The target is a bacterial L-rhamnose 1-epimerase.

Target sequence: MSPRAPQRHAFVVGVRPEHRERYLDLHRAVWPQVEQTLREANITNYSIFLTGDTLFAYYEYVGDDHEADLARVAADPVSQEWWTHTDPCQRRIAEERVPGALWQPIDEIWHLS

Starting nanobody (VHH), numbered sequentially along the chain: EVQLLESGGGEVQPGGSLRLSCAASGFFTKYDLLSWYRQAPGKQREWVSVIIGEDVTNYAESVKGRFTISRDNAKNTLYLQMSSLRAEDTAVYYCAKRYYFFISLSDPYWGQGTLVTVKP

In silico complex, binder last:
Amino acid sequence: MSPRAPQRHAFVVGVRPEHRERYLDLHRAVWPQVEQTLREANITNYSIFLTGDTLFAYYEYVGDDHEADLARVAADPVSQEWWTHTDPCQRRIAEERVPGALWQPIDEIWHLS
Amino acid sequence: EVQLLESGGGEVQPGGSLRLSCAASGFFTKYDLLSWYRQAPGKQREWVSVIIGEDVTNYAESVKGRFTISRDNAKNTLYLQMSSLRAEDTAVYYCAKRYYFFISLSDPYWGQGTLVTVKP
């Protein structure tokens, strides 16, 4: 039986220019419990990239039930508190595939293992 | 616009039980994160419990084992069963609804609150 291949997920969101430095500062020292909750949710290879006022996130999921594991992250009160600091720095993009959400999923158009 | 209305608050002796309800004007979906918060006089509002979907739950350490969150999708109602109540549980209890998607949450919709008083 082959191991489960990682699921790849990518997202975009804007950063508010007046809060860009705050956003970068927060991510110099992400709270350890936020990091641990993400690891326990089977999330790995998680990076956030910035160009101009656009943030790109990428991560790989190696668990058995991505939706359930994301719900567990959302149910963590420390993660919820973390997002009260990061969400105000972010700006919705014009093209919303998921209405009202900050982070928007983007398509993978090519992959090389 | 979603409206939330809490009920079931009241006065209770220490060690007693109460069941809070939060009726919603709209349907609950699998993307709804439903929570209870409380605010004691002179203190900040604090998180109590959350339920996501049918059975992903979490509790503040101070209430774990004593409080149970549940939802009834047919009635569009969120519940908090409180037992072994203590004087420090005295607070106005609020329900909240957020839409969640992946790693972000909407702003919450709040109810008006229901007062729970545990007599000293």

All structures and outcomes here are computed predictions, with no measured affinity behind them.

The first design carries p.Phe102Pro in CDR3, where the binder's phenylalanine rests on target Phe11 and Leu70. It is far inferior to the starting baseline by the score. No reliable binding pose emerges, probably because proline both removes the aromatic surface and constrains the loop backbone.

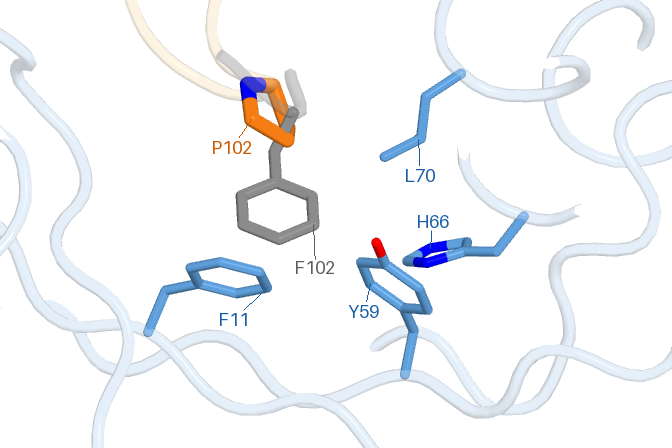
The p.Phe102Pro variant laid onto the earlier pose, with the old side chain gray, the new one orange, and target Phe11, Tyr59, His66 and Leu70 blue. These views use one predicted model apiece and draw its polar contacts as dashes; only those that persist from model to model count as bonds in the text.

The swap p.Ile103Trp changes a CDR3 residue that touches target Trp103. The predicted effect is negative, and isoleucine stays. The binder cannot be placed with confidence, so it is only an inference that the double ring is too bulky here.

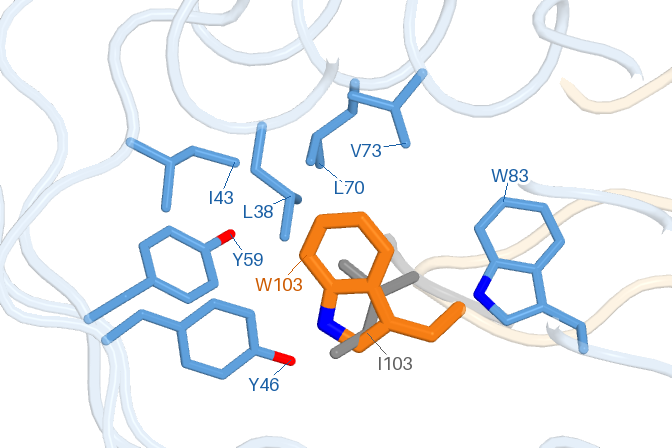
The swap p.Ile103Trp with target Leu38, Ile43, Tyr46, Tyr59 and Trp83.

In p.Phe101Asn, the binder gives up a CDR3 ring lying against target Phe11, Val98, Ala101 and Pro105. This design is inferior by the score. Its pose is uncertain, and a small polar amide is plausibly a poor match for that nonpolar patch.

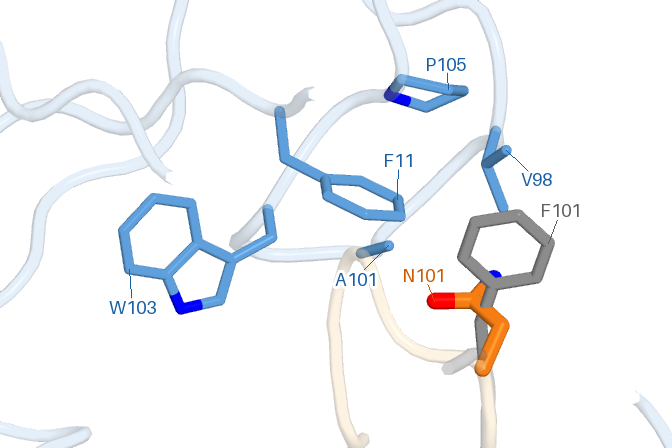
The p.Phe101Asn variant laid onto the earlier pose, with target Phe11, Val98, Ala101, Trp103 and Pro105.

In CDR2, p.Val56Tyr replaces a valine that meets Ala71 and Arg72 on a target helix. The predicted effect is strongly negative. The complex has no dependable arrangement, perhaps because a long aromatic side chain cannot fit beside the helix.

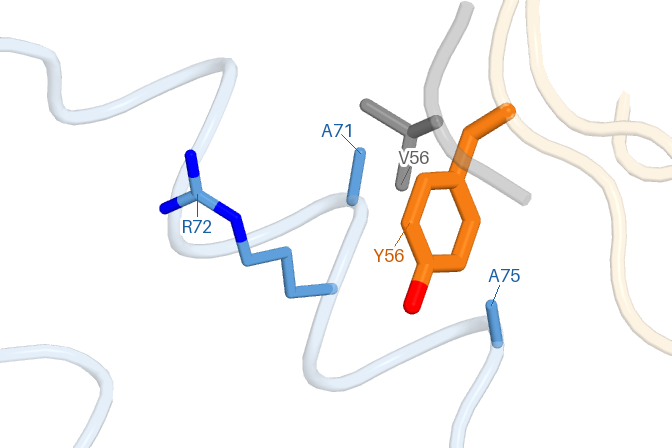
The swap p.Val56Tyr with target Ala71, Arg72 and Ala75.

The next design pairs p.Tyr31His with p.Leu105Val. Binder Tyr31, in CDR1, has no consistent target contact, while Leu105, in CDR3, leans on target Gln80 and Trp83. By the score, the pair is inferior. No clear pose results. Valine may fall short of the helix that leucine reaches, but the two swaps cannot be judged separately.

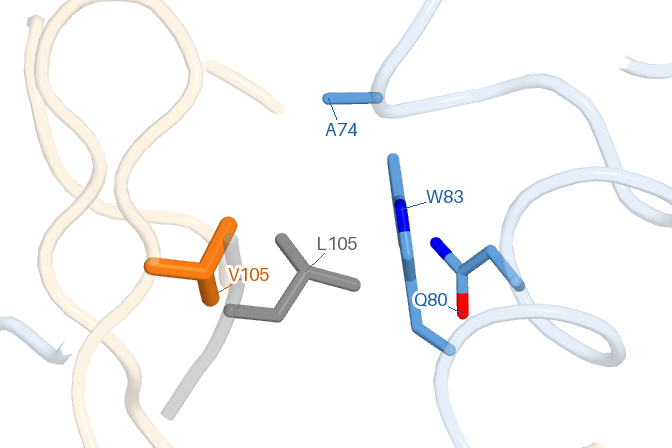
The swap p.Leu105Val with target Ala74, Gln80 and Trp83.

Another pairing combines p.Ile52Leu and p.Tyr99Asp. Binder Ile52, in CDR2, covers target Ala71, Ala74 and Ala75, and Tyr99, in CDR3, touches target Val98. The predicted effect is negative, so the start remains the baseline. With the binder's placement unresolved, either a changed shape against the alanines or a charge near the valine could be responsible.

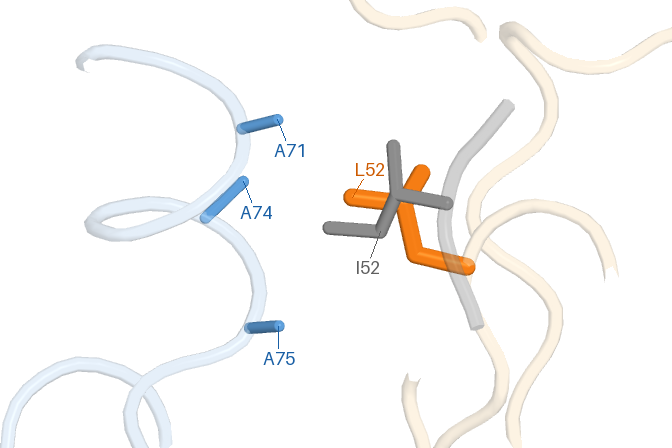
The swap p.Ile52Leu with target Ala71, Ala74 and Ala75.

Within CDR3, p.Tyr99Leu and p.Ile103Phe replace residues that touch target Val98 and Trp103, respectively. This design is superior by the score and becomes the baseline. Binder Leu99 now meets target Gly100 and Ala101. Binder Phe103 sits among target Leu38, Ile43, Tyr46, Tyr59, Leu70, Val73 and Trp83, and its backbone hydrogen-bonds to that tryptophan. Elsewhere, binder Asn58 gains packing against target Ala75, and binder Tyr100 leaves target Ala71. A phenyl ring seems to fill a hydrophobic pocket that suits isoleucine and tryptophan less well, although Leu99 may share the credit.

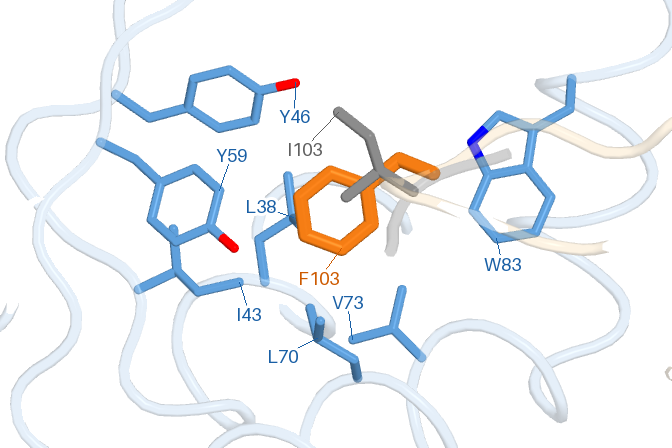
The swap p.Ile103Phe with target Leu38, Ile43, Tyr46, Tyr59, Leu70, Val73 and Trp83.

Next along the loop, p.Ser104Val replaces a serine lying against target Leu102. The effect is predicted to be strongly negative. No trustworthy pose is found; a branched side chain may crowd this spot or distort the loop beside binder Phe103.

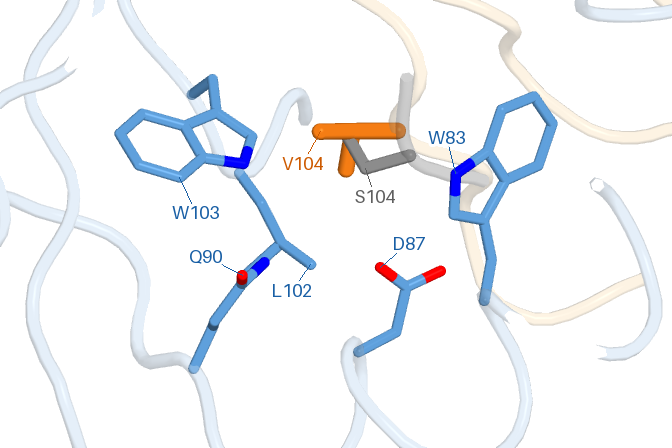
The p.Ser104Val variant laid onto the earlier pose, with target Trp83, Asp87, Gln90, Leu102 and Trp103.

The swaps p.Val56Ala and p.Leu105Ile come together. Binder Val56 touches target Ala71 and Arg72, while binder Leu105 touches target Gln80 and Trp83 and hydrogen-bonds through its backbone to Asp87. The predicted effect is about neutral, and neither is kept. Ala56 retains target Ala71, and Ile105 retains target Trp83 and the backbone bond. Binder Asn58 gains target Pro77 as binder Ile52 loses target Ala75. The lost contacts with target Arg72 and Gln80 appear to matter little.

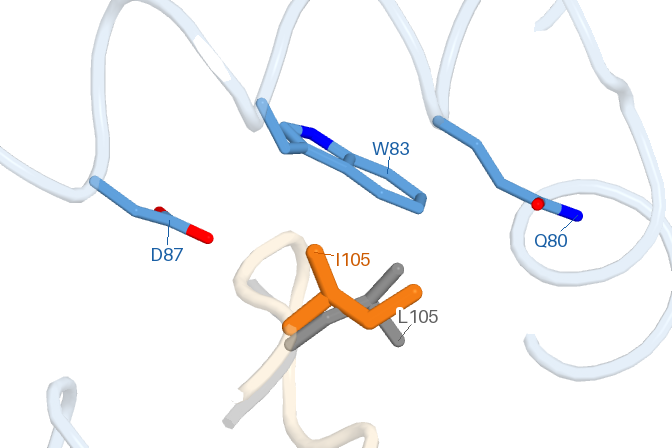
The swap p.Leu105Ile with target Gln80, Trp83 and Asp87.

With p.Phe101Asp, the residue replaced is a ring that in this baseline contacts target Phe11, Val98, Ala101, Trp103 and Pro105. The design is far inferior by the score. It lacks a settled pose. As with asparagine, polarity probably suits this patch poorly, and burying a charge would add a further cost.

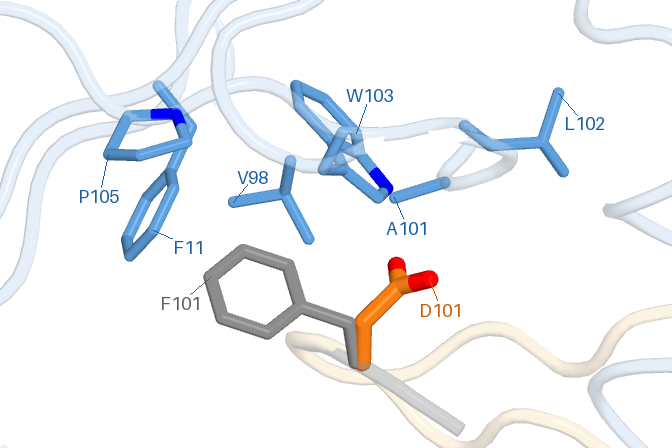
The swap p.Phe101Asp with target Phe11, Val98, Ala101, Trp103 and Pro105.

Back in CDR2, p.Ile52Ala shortens the side chain over target Ala71, Ala74 and Ala75. The predicted effect is positive, and the swap joins the baseline. Binder Ala52 touches only target Ala71, so the contacts do not explain the gain. A smaller residue may let the loop sit more comfortably against the helix.

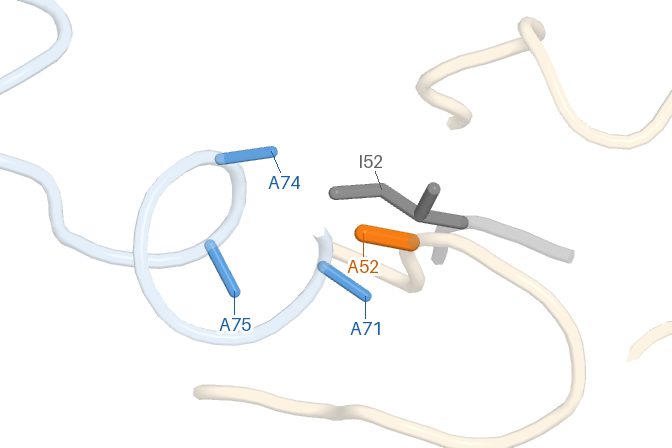
The swap p.Ile52Ala with target Ala71, Ala74 and Ala75.

Adjacent rings change in p.Phe101Met and p.Phe102Tyr. Binder Phe101 lies on target Phe11, Val98, Ala101, Trp103 and Pro105, and binder Phe102 now lies on target Phe11, Tyr46, Ala57, Tyr59 and Trp103. By the score this design is superior, and both swaps carry forward. Met101 keeps target Val98, Ala101 and Trp103, while Tyr102 meets target His9, Phe11, Tyr59, Trp103 and Pro105.

Their neighbours adjust too. Binder Phe103 reaches target Phe11, binder Ser104 hydrogen-bonds to the backbone of target Trp103, and binder Leu99 loses target Ala101. Binder Tyr100 regains target Ala71 but gives up Trp83 and a hydrogen bond to the Leu70 backbone. The gain may reflect a better fit of the whole loop and cannot be assigned to either swap.

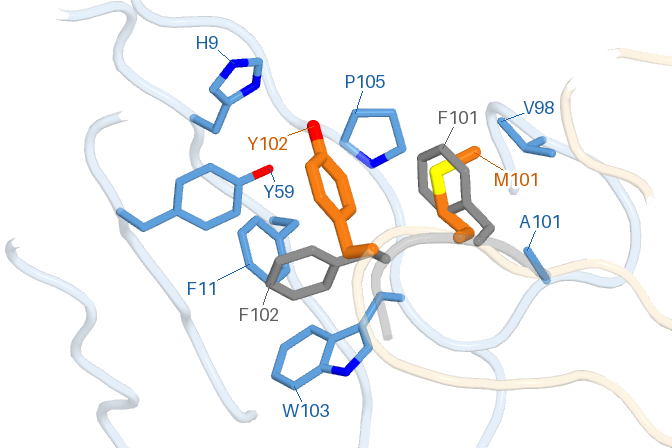
The swaps p.Phe101Met and p.Phe102Tyr with target His9, Phe11, Tyr59, Val98 and Trp103.

The swap p.Val56Ile lengthens the side chain beside target Ala71 and Arg72. The design is roughly level with the baseline by the score, and valine stays. Isoleucine has the same partners, and binder Tyr102 adds a hydrogen bond to target His9 without evident benefit. The position seems to tolerate modest aliphatic residues, though not tyrosine.

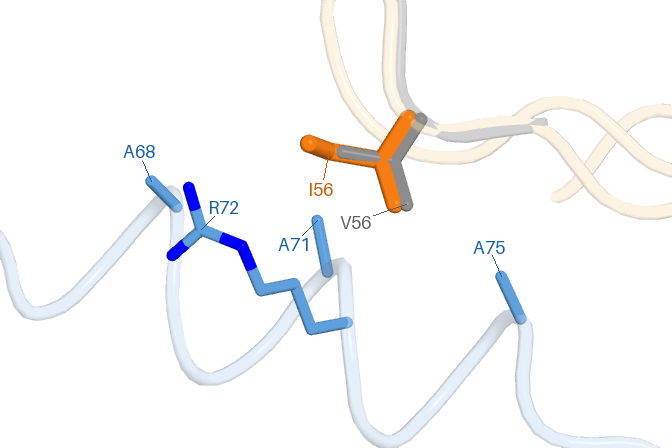
The swap p.Val56Ile with target Ala68, Ala71, Arg72 and Ala75.

The next design combines p.Ala52Val, at the contact with target Ala71, and p.Tyr102Pro, at the ring touching target His9, Phe11, Tyr59, Trp103 and Pro105. Its predicted effect is negative. Binder Val52 spreads over target Ala71, Ala74 and Ala75, but Pro102 reaches only target Leu70. Binder Tyr100 trades target Ala71 for Trp83 and the Leu70 backbone bond, and target Phe11 gains binder Met101 while losing Phe103. The missing ring is a likely cause, though extra bulk at binder position 52 may contribute.

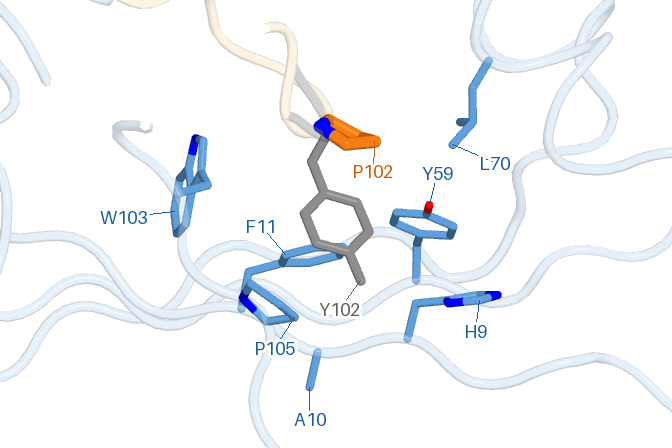
The swap p.Tyr102Pro with target His9, Phe11, Tyr59, Leu70 and Trp103.

Polar residues change in p.Asn58Phe and p.Ser104Tyr. Binder Asn58, in CDR2, hydrogen-bonds to the backbone of target Ala75 and touches Pro77; binder Ser104 bonds to the backbone of target Trp103 and touches Leu102. The pair is far inferior by the score. Both bonds disappear. Phe58 rests on target Ala75, and Tyr104 touches target Ala101 and Leu102 and hydrogen-bonds to Arg92. Binder Tyr100 loses target Leu70, and binder Tyr102 loses target His9 and Tyr59, suggesting that the added bulk shifts CDR3.

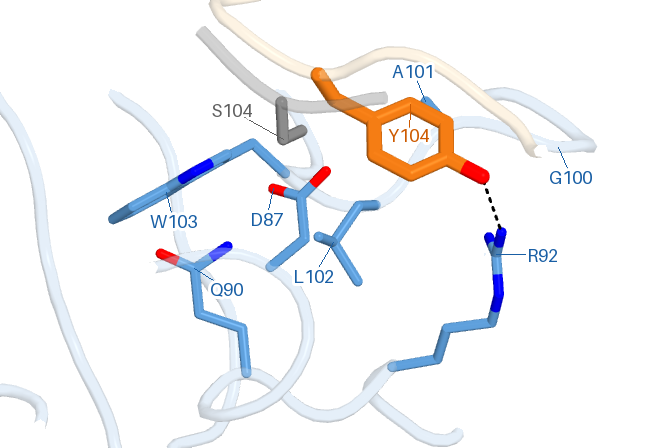
The swap p.Ser104Tyr with target Arg92, Ala101, Leu102 and Trp103.

On its own, p.Tyr102Val replaces the ring that spans target His9, Phe11, Tyr59, Trp103 and Pro105. Here the predicted effect is negative. Valine keeps only target Phe11, which binder Phe103 no longer reaches, and binder Ser104 loses its bond to the target backbone. Hydrophobicity alone seems insufficient without the reach of a ring.

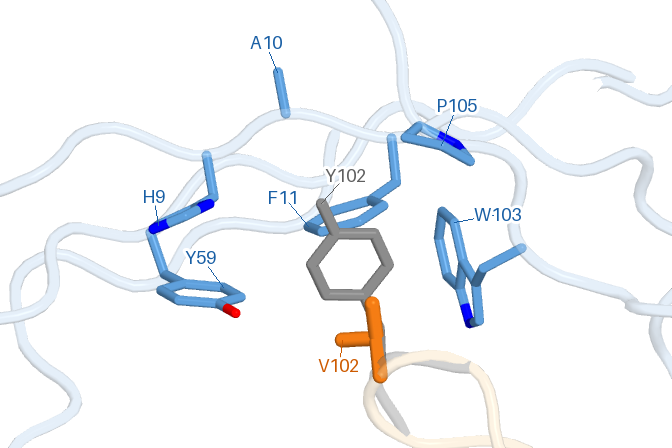
The swap p.Tyr102Val with target His9, Phe11, Tyr59, Trp103 and Pro105.

The swaps p.Asn58Arg and p.Ser104Val replace the side chains bonded to the target backbone at Ala75 and Trp103, respectively. By the score, the result is far inferior. Arg58 touches target Ala75 and Val104 touches target Leu102 and Trp103, but neither bond survives. Binder Tyr102 also loses target Trp103, and binder Phe103 loses target Phe11. Valine alone is already costly in an earlier baseline, so arginine's share is unclear.

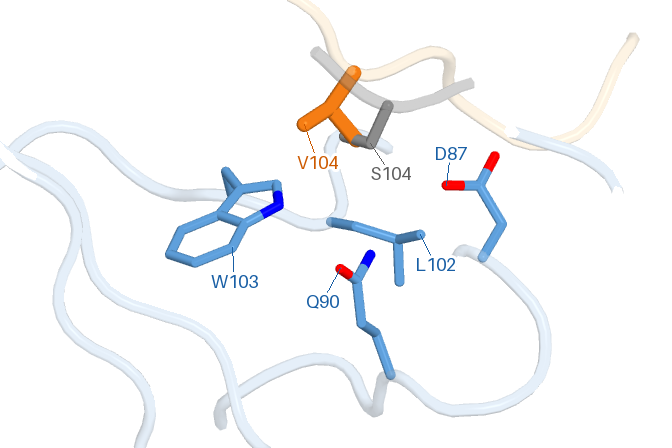
The swap p.Ser104Val with target Asp87, Gln90, Leu102 and Trp103.

In p.Phe103Asn, an amide replaces the ring surrounded by target Phe11, Leu38, Ile43, Tyr46, Tyr59, Leu70, Val73 and Trp83. The predicted effect is negative. Binder Asn103 keeps the packing and backbone bond with target Trp83 and hydrogen-bonds to target Tyr46, but loses the remaining partners. The new bond apparently cannot make up for a largely vacated hydrophobic pocket.

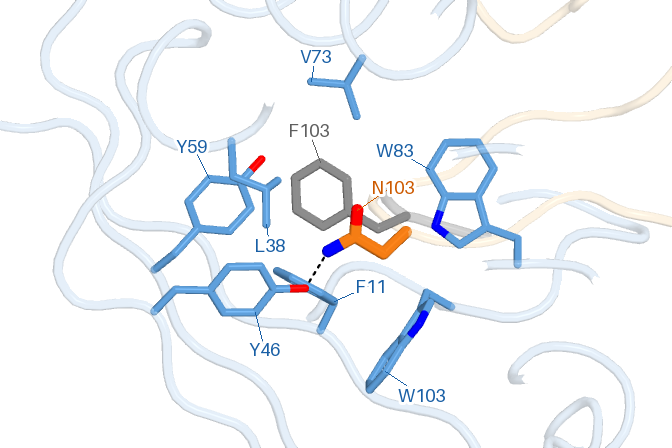
The swap p.Phe103Asn with target Phe11, Leu38, Tyr46, Tyr59, Val73 and Trp83.

The best design of the series carries p.Ile52Ala, p.Tyr99Leu, p.Phe101Met, p.Phe102Tyr and p.Ile103Phe. It is far superior to the start by the score, and its interface is predicted with confidence.

Final sequence: EVQLLESGGGEVQPGGSLRLSCAASGFFTKYDLLSWYRQAPGKQREWVSVIAGEDVTNYAESVKGRFTISRDNAKNTLYLQMSSLRAEDTAVYYCAKRLYMYFSLSDPYWGQGTLVTVKP

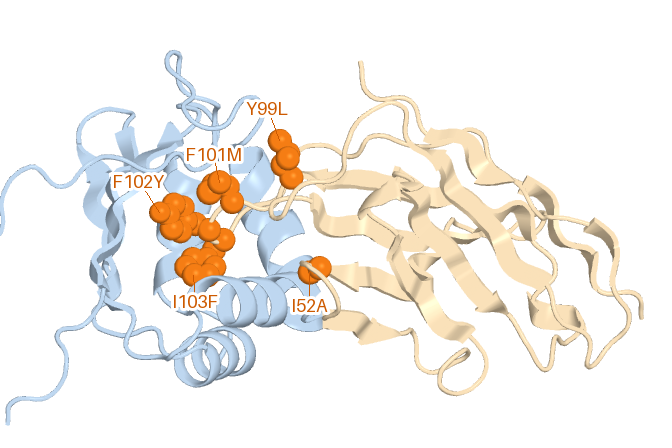
The whole final complex, with the target pale blue, the binder pale orange, and side chains that differ from the start as orange spheres.

Against this target, the predictions favor an interface carried by a largely hydrophobic CDR3. They favor phenylalanine at binder position 103, in the pocket lined by target Leu38, Tyr46, Tyr59 and Trp83, and an aromatic ring at binder 102, against the target strands bearing His9, Phe11 and Tyr59. Binder 101 does best with a sizeable nonpolar residue such as methionine or phenylalanine, and 104 with a small serine able to bond to the target backbone. Leucine at binder 99 and leucine or isoleucine at 105 appear compatible, though these positions are tested only in paired swaps.

Along the target helix bearing Ala71 to Ala75, the predictions favor compact CDR2 residues: alanine at 52, a modest aliphatic residue at 56, and probably the hydrogen-bonding asparagine at 58. On the binder, they disfavor tyrosine at 56, asparagine or aspartate at 101, proline or valine at 102, tryptophan or asparagine at 103, and branched or bulky residues at 104.